# Mutational analysis of a minibinder against a winged helix-turn-helix regulator

## The starting design

The starting design was a 65-residue minibinder, modelled with its first helix lying against a winged helix-turn-helix transcriptional regulator from Sphingomonadaceae. All structures and binding effects described here were computed, and would need experiments to confirm them.

Target sequence: MSPEGTLEHREHPADVLSLVEKRWLLRIVDALSNGPLRFSDIRRRLPGISAKMLTLRLTEMQALALIEMVVPSRPEVRAYELTMRGQMLHRVVKSVRELEQGGLIVDRKTEDPSAPVRRPAGRLRS

Starting binder sequence: MPRRHRLTLEDIDQQVLDYMDRYGDRPDPLTTKEARRYVARALRRRGVLFTDDELDRLWEEVAAQ

This is the structural model for those sequences.
């Protein structure tokens, strides 16, 4: 039984952290970052997602006004497009990419801490 | 492309994607009989042989995933 008077009823499902923790959500945002895509195009860019899971996620994102359905004049196939609010989430994807570039995740192939540093090959000009 | 004579989940998935591109804006689009009829018709046009029971069983797997 939720206490009344200290918390308003939340009409959207989560705070931003909880939102971006939903499986596939940021990947869908990334796929749509370059323009509208059909359902099948999104599915193709996200290997491993089922049609059921993709439908669920897209429905949730529409309800949160992060994406919208558009009907291009041609072809007459419906596509999904990020809204202005959805594009704000693409900033999270960019930050994740910066963490990847900064080496936050240790490469398992280099888990040998005594591995020799790659020395200059014979063709090195220095 | 070789014709398929037996129904697989992959066959259904391809037609589900086509249906979703055309009609995915409907409420619960994968739970309607229209989606299943569309997929069945498309598969038969491509020469896939199956019974209604075979489609019904595999359709539940697609919808359950």
């Amino acid at each position: 039984m939720s206490p009344e008077g200290t918390l308003e009823h939340r009409e959207h499902p989560a705070d931003v952290l909880s939102l971006v923790e939903k499986r596939w959500l940021l990947r869908i945002v990334d796929a749509l970052s370059n323009g509208p895509l059909r359902f099948s195009d999104i599915r193709r860019r996200l290997p491993g997602i089922s049609a059921k899971m993709l439908t669920l996620r897209l429905t949730e994102m529409q309800a949160l006004a992060l994406i919208e359905m558009v009907v291009p004049s041609r072809p007459e196939v419906r596509a999904y497009e990020l809204t202005m609010r959805g594009q704000m989430l693409h900033r999270v994807v960019k930050s994740v990419r910066e963490l990847e570039q900064g080496g936050l995740i240790v490469d398992r192939k280099t888990e040998d801490p005594s591995a020799p540093v790659r020395r200059p090959a014979g063709r090195l000009r220095s | 492309m070789p014709r398929r004579h037996r129904l697989t989940l992959e066959d259904i998935d391809q037609q589900v994607l086509d249906y979703m591109d055309r009609y995915g804006d409907r409420p619960d689009p994968l739970t309607t009989k229209e989606a299943r009829r569309y997929v069945a018709r498309a598969l038969r046009r491509r020469g896939v042989l199956f019974t209604d029971d075979e489609l019904d069983r595999l359709w539940e797997e697609v919808a359950a995933q």

Along that helix, binder D13 formed a salt bridge with target R43, L17 rested on F39, S40 and R43, and M20 on F39 and T55. Binder D21 paired with R38 and hydrogen-bonded to S40 and the backbone of F39 and S40, while the backbone of R22 bonded to R78. In the following loop, D25 lay against target M69 and paired with R78, and L30 touched A51. Near the binder's C-terminus, the backbones of A63 and Q65 bonded to target K52 and S50, respectively.

Each step was compared with the baseline, the best design up to that point. Mutations always refer to the binder.

## Step 1: L17T

It seemed from the prediction that L17T, placed in the starting design, was favorable to binding. Threonine kept leucine's contacts with target F39, S40 and R43 and added a hydrogen bond to R43. Its methyl and hydroxyl groups probably suited this partly aromatic, partly polar patch. Binder D13 also settled against R43 and S50 and bonded to the backbone of A51, although D21 lost its salt bridge with R38 and L30 left A51. L17T entered the baseline.

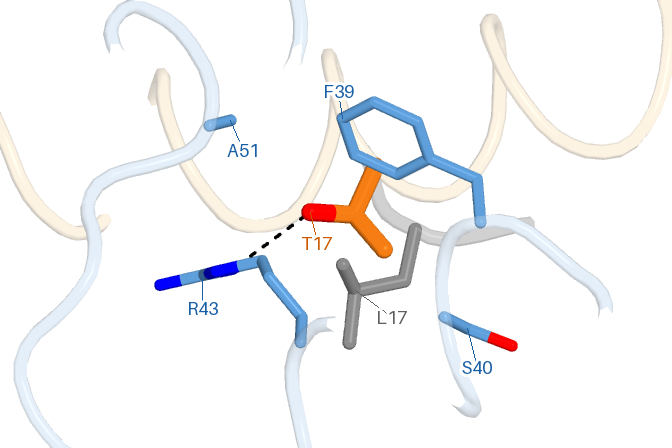
L17T beside target F39, S40, R43 and A51, with the old side chain gray, the new one orange and target residues blue. Only one of the repeated predictions is pictured each time, with dashes for its possible hydrogen bonds; the description keeps to bonds found in a majority of the models.

## Step 2: D13T

For the binder carrying D13T, the predicted association was strongly disfavored relative to the baseline. The variant could not be placed reliably on the target. Aspartate at this first-helix position had paired with target R43 and bonded to the backbone of A51. Threonine lacks the charge for that salt bridge, a likely cause of the loss. D13 was retained.

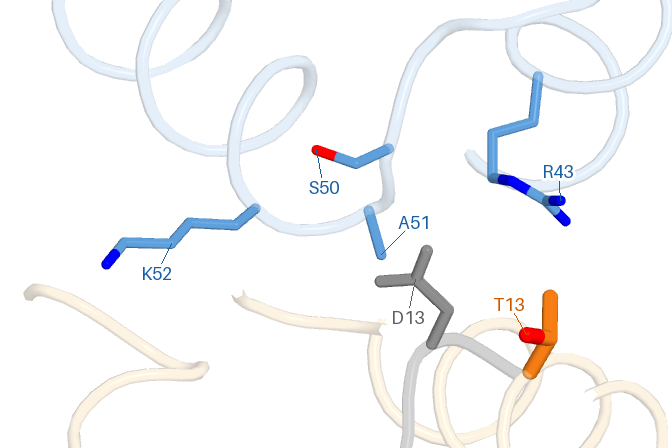
D13T with target R43, S50, A51 and K52.

## Step 3: Y23F and L30F

The computed binding outcome for Y23F with L30F, measured against the baseline, was a gain. In the loop, L30 had been resting on target T55, whereas F30 lay against A51 and K52, and nearby binder D28 gained a salt bridge with K52. An aromatic ring can cover both an alanine and the hydrocarbon stem of a lysine. F23, in the first helix, only grazed R78, while D13 and M20 shed some packing. Neither mutation could be credited alone, and both were carried forward.

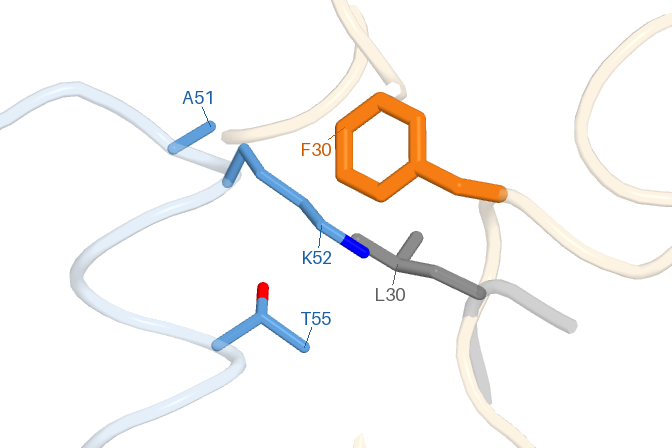
L30F with target A51, K52 and T55.

## Step 4: D21K, R22A and F23S

Against the target, D21K, R22A and F23S together made for a much worse predicted binder, with no dependable binding orientation. The carboxylate of D21 had accepted hydrogen bonds from target F39 and S40. Lysine cannot do this, and would bring positive charge close to R38. That offered a plausible explanation, although the other two mutations at this end of the helix may have contributed. The baseline stood.

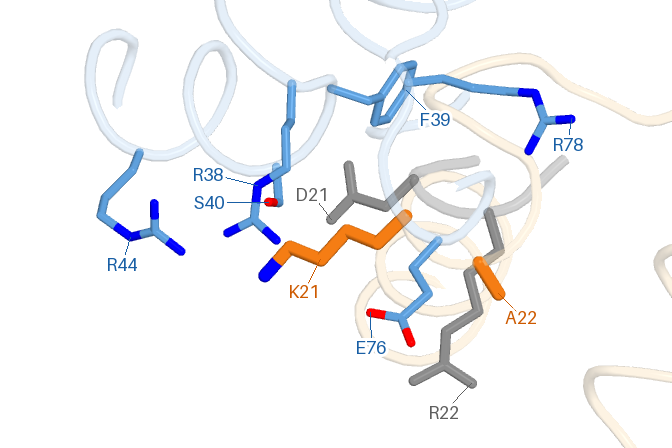
D21K and R22A, overlaid on the earlier pose, near target R38, F39, S40 and R78.

## Step 5: E10A, D25V and V62L

The combination of E10A, D25V and V62L was expected to improve binding. In the loop, D25 had paired with target R78, but V25 instead nestled against F39, T55 and L58, a largely nonpolar patch suited to valine. Position 10 remained off the interface, and position 62 still only brushed K52. Binder D13 lost its bond to A51, and V16 and T17 lost some packing. The new valine contacts were the most visible explanation, though D25V was not tested alone. All three mutations joined the baseline.

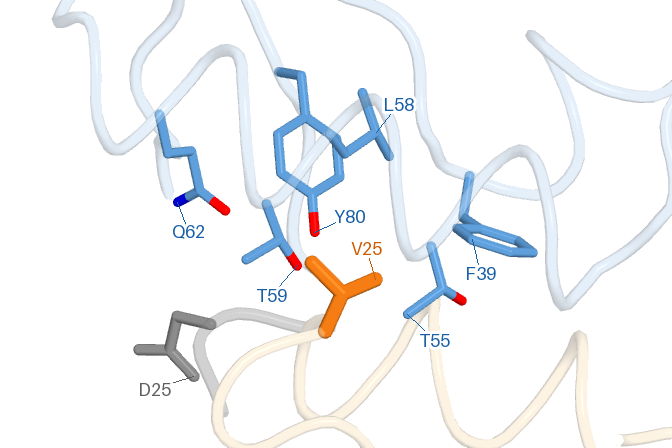
D25V near target F39, T55 and L58, with the old binder overlaid on the new pose.

## Step 6: T31E

For T31E, the takeaway was that predicted binding held steady. Loop residue T31 had no lasting contact with the target, and glutamate reached K52 only marginally. Opposite charges apparently offered little without a settled salt bridge. The mutation was not adopted.

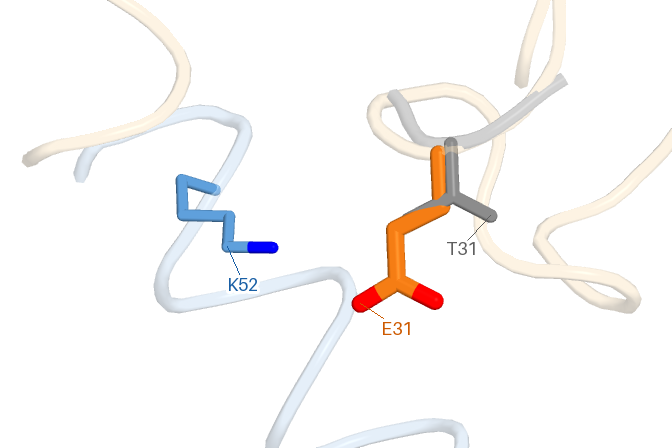
T31E beside target K52.

## Step 7: Q15A, T31E and L49R

It seemed that Q15A, T31E and L49R, when modelled in the baseline, were highly unfavorable to binding. None of these positions held a contact with the target before or after, and binder V25 even gained packing and a backbone hydrogen bond with Y80. The contacts therefore did not explain the loss. Since T31E alone had been neutral, Q15A or L49R may have disturbed the binder's own fold. The set was discarded.

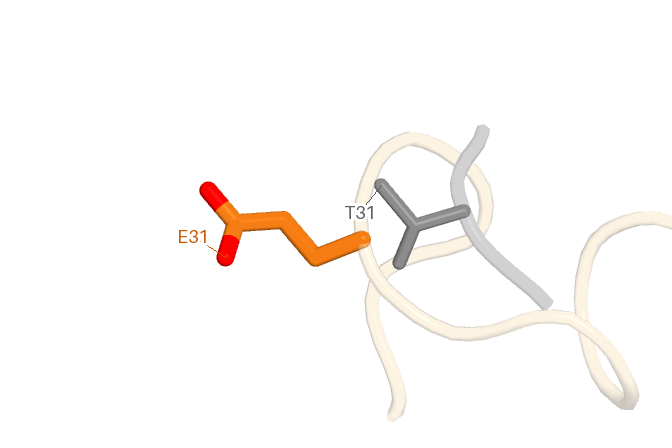
T31E, with no target residue near enough to be drawn.

## Step 8: D13G and D28A

For the binder carrying D13G and D28A, the computed association was far less favored than for the baseline, and no convincing complex emerged. The mutations removed the salt bridges from D13 to target R43 and from D28 to K52, and glycine may also have loosened the first helix. The result agreed with D13T, but left the separate importance of D28 open. Both aspartates stayed.

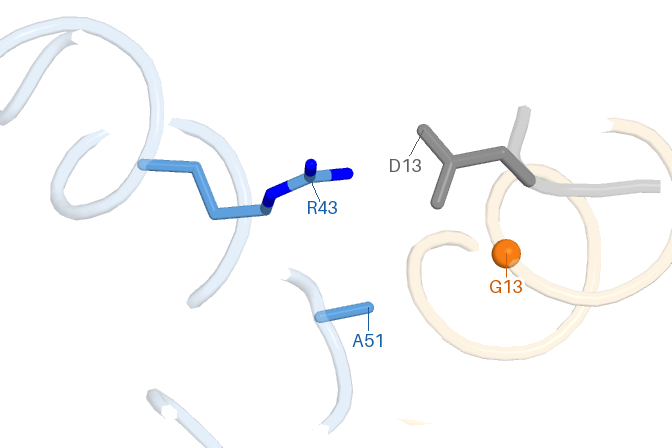
D13G with target R43 and A51.

## Step 9: R22H, G24Q and P29A

The predicted outcome for R22H, G24Q and P29A, relative to the baseline, was a large loss, and the binder's position became uncertain. R22 had bonded to target R78 through its backbone, while G24 skimmed M69, R78 and Y80, and P29 skimmed T55. Glycine permits unusual turns and proline restricts the chain, so replacing them may have reshaped the loop carrying V25. No single cause was isolated, and none of the mutations was kept.

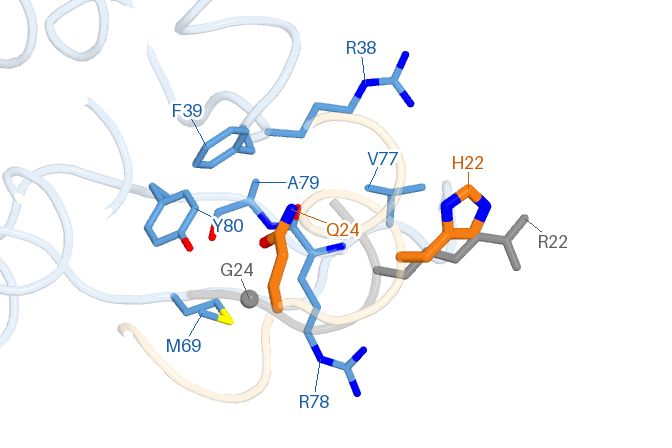
G24Q and R22H near target R38, F39, M69, R78 and Y80.

## Step 10: F23D

Against this target, F23D made for a far worse binder in the model. Both side chains only grazed target R78, and aspartate formed no salt bridge with it. Binder V25, however, lost its hold on F39, T55 and L58, while D13, V16 and T17 regained earlier contacts. The aromatic ring may thus have supported the end of the helix and positioned the adjoining loop. F23 remained.

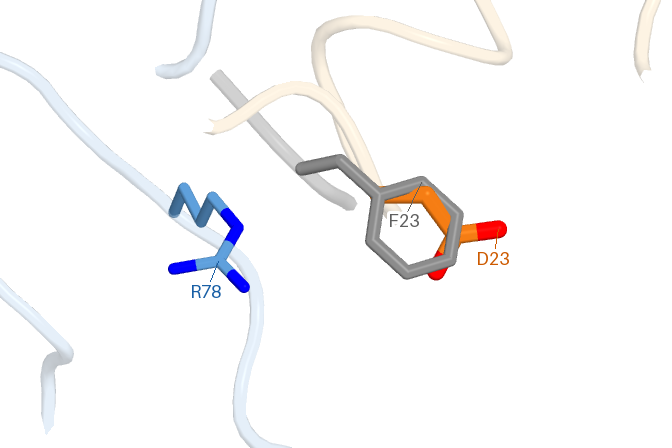
F23D beside target R78.

## Step 11: M1P

M1P was expected to leave binding as it was. Neither methionine nor proline engaged the target from the binder's N-terminus, where the mutation presumably had little to disturb. The baseline was unchanged.

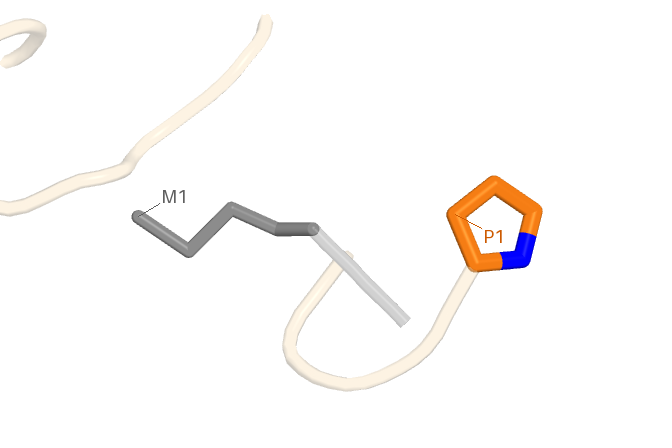
M1P, with the old binder overlaid on the new pose and no target residue within drawing range.

## Step 12: M20D and D21Q

The takeaway for M20D with D21Q was that predicted binding deteriorated sharply, leaving no trustworthy pose. M20 had covered the ring of target F39, a poor partner for a carboxylate. Glutamine at position 21 can form hydrogen bonds, but it is longer than aspartate and uncharged, and may not have fitted against the backbone of F39 and S40. Either mutation could have been responsible, and both were set aside.

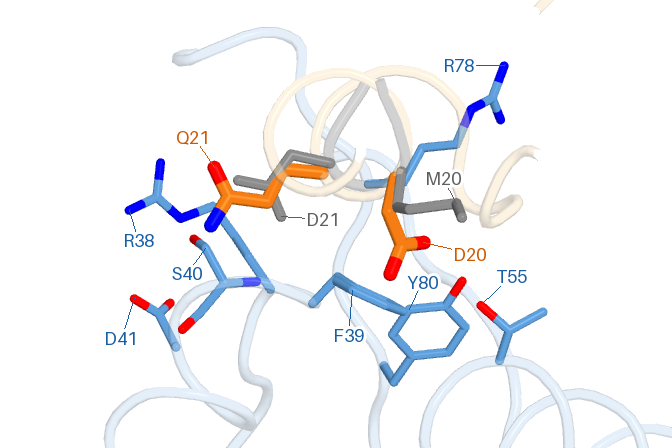
D21Q and M20D, overlaid on the earlier pose, near target R38, F39, S40, T55 and R78.

## Step 13: D56A

It seemed that D56A, placed in the baseline, was inconsequential for predicted binding. This third-helix position had no stable target contact with either residue, and alanine is generally well tolerated in helices. The mutation was not carried forward.

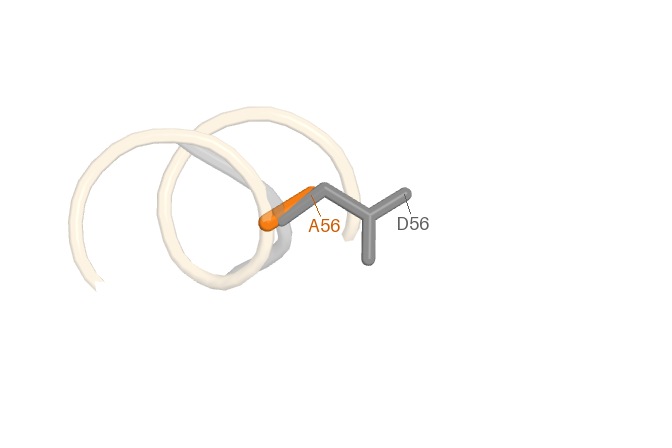
D56A, with no target residue close enough to appear.

## Step 14: D21W, R22W and R26Q

For the binder carrying D21W, R22W and R26Q, the modelled association was heavily disfavored relative to the baseline, and its geometry was unresolved. Tryptophan could not reproduce the carboxylate bonds of D21 to target F39 and S40, and adjacent bulky rings may have crowded the approach to R78. R26Q also shortened a loop side chain that had lain along T59 and Q62. These effects could not be separated, and the baseline was kept.

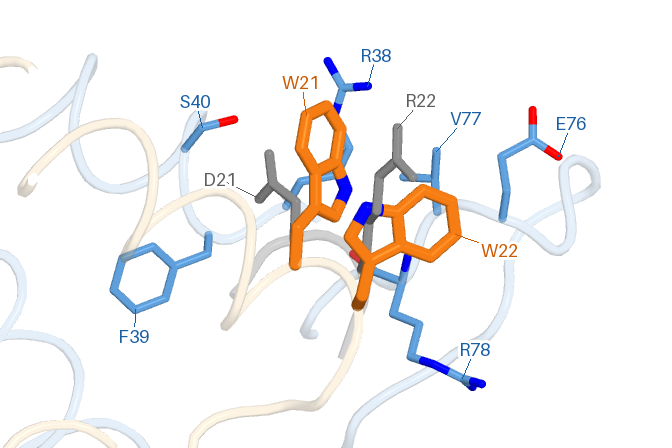
D21W and R22W near target R38, F39, S40, E76, V77 and R78.

## Step 15: R22Y, F23Y and D28S

Compared with the baseline, the computed outcome for R22Y, F23Y and D28S was a substantial loss. Y22 preserved the backbone bond to target R78 and added contact with E76, and Y23 still brushed R78. S28 gave up the salt bridge with K52 and only grazed T55. Binder V25 and A63 gained backbone bonds to Y80 and K52, respectively. The missing charge pair was a plausible cause, though R22Y could also have mattered. The variant was dropped.

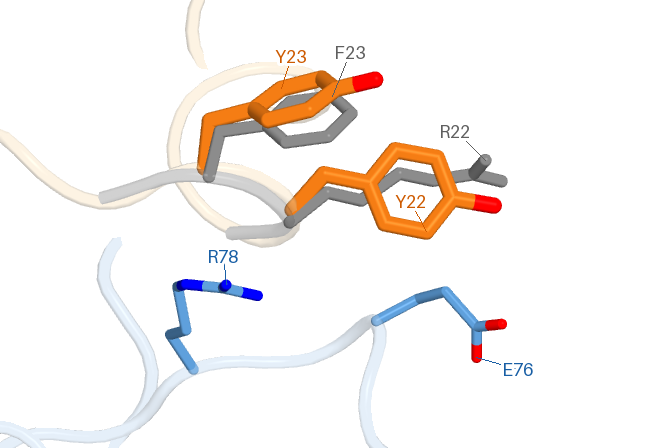
R22Y and F23Y with target E76 and R78.

## Step 16: F23Y and R26K

Against the target, F23Y with R26K made for an essentially unchanged binder in the prediction. Y23 kept a light touch on target R78, and K26 kept contact with Q62 but not T59. Both mutations were conservative, retaining an aromatic ring and a long basic side chain. This made F23Y a less likely cause of the preceding loss. Neither mutation was adopted.

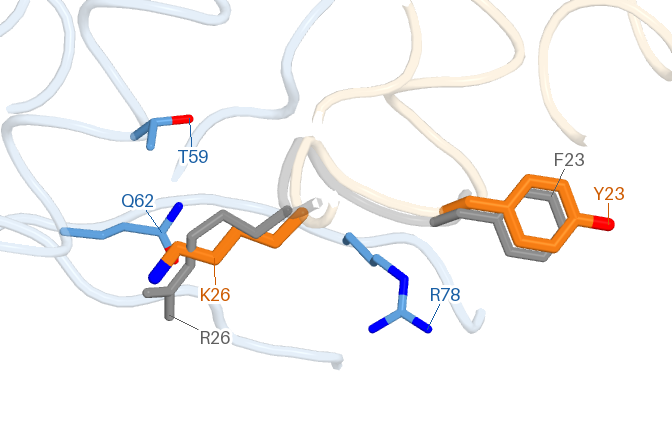
R26K and F23Y with target T59, Q62 and R78.

## Step 17: V16D and F30D

V16D with F30D was expected to weaken binding greatly. In the first helix, V16 had only skimmed target A51, whereas D16 sat against it and paired with K52. In the loop, D30 lost the contacts F30 had made with A51 and K52. Binder D28 lost its own salt bridge with K52, and D21 loosened from R38 and R78, despite gains at D13, M20 and V25. The new charge pair may simply have displaced the old one while nonpolar cover was lost. The baseline was retained.

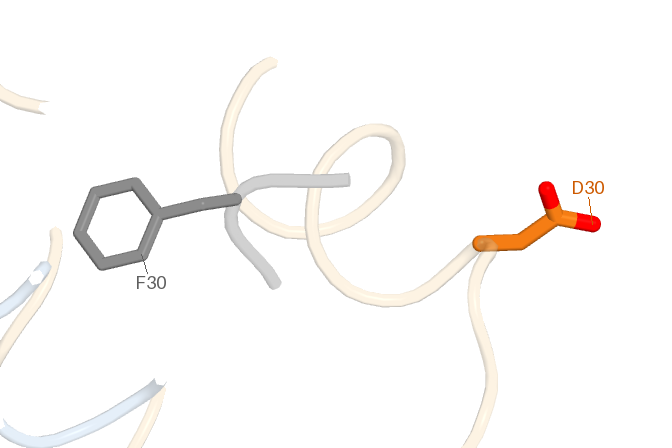
F30D, with the old binder overlaid on the new pose and no target residue near enough to be shown.

## The resulting design

The best design came from step 5 and carried E10A, L17T, Y23F, D25V, L30F and V62L. It was predicted to bind far better than the starting design, with a confidently modelled interface.

Final binder sequence: MPRRHRLTLADIDQQVTDYMDRFGVRPDPFTTKEARRYVARALRRRGVLFTDDELDRLWEELAAQ

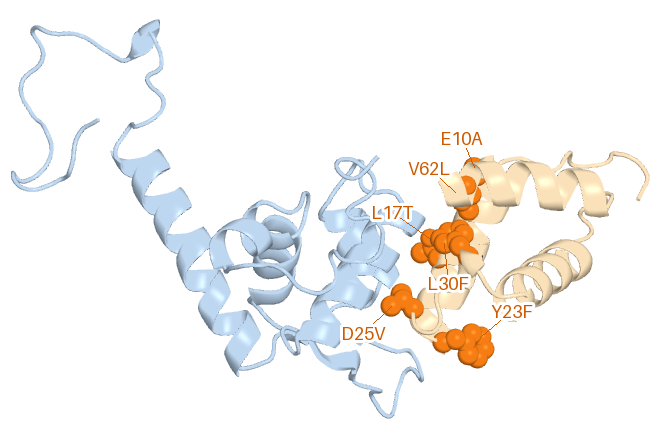
The final complex, with the target pale blue, the binder pale orange and side chains that differ from the start as orange spheres.

## What the target wants from a binder

The predictions favored a helix and adjoining loop that met the target's basic and polar groups with well-placed acids and its nonpolar patches with hydrophobic side chains. On the helix, they favored aspartate at binder position 13 for target R43, threonine at 17 for F39, S40 and R43, and methionine at 20 over F39. Aspartate at 21 bonded to F39 and S40, and the backbone at 22 to R78. In the loop, they favored valine at 25 against F39, T55 and L58, arginine or lysine at 26 along Q62, aspartate at 28 for K52, and phenylalanine at 30 over A51 and K52. Position 23 appeared to need an aromatic ring despite its slight contact.

The evidence was most direct at positions 13, 17 and 23, which were mutated singly. Elsewhere it rested on combined mutations. The predictions argued against removing the aspartates at 13, 21 or 28, placing acids at 20, 23 or 30, and replacing the loop's G24 and P29. Single mutations at 1, 31 and 56 made little computed difference, but lying outside the interface did not guarantee that a position could be changed safely.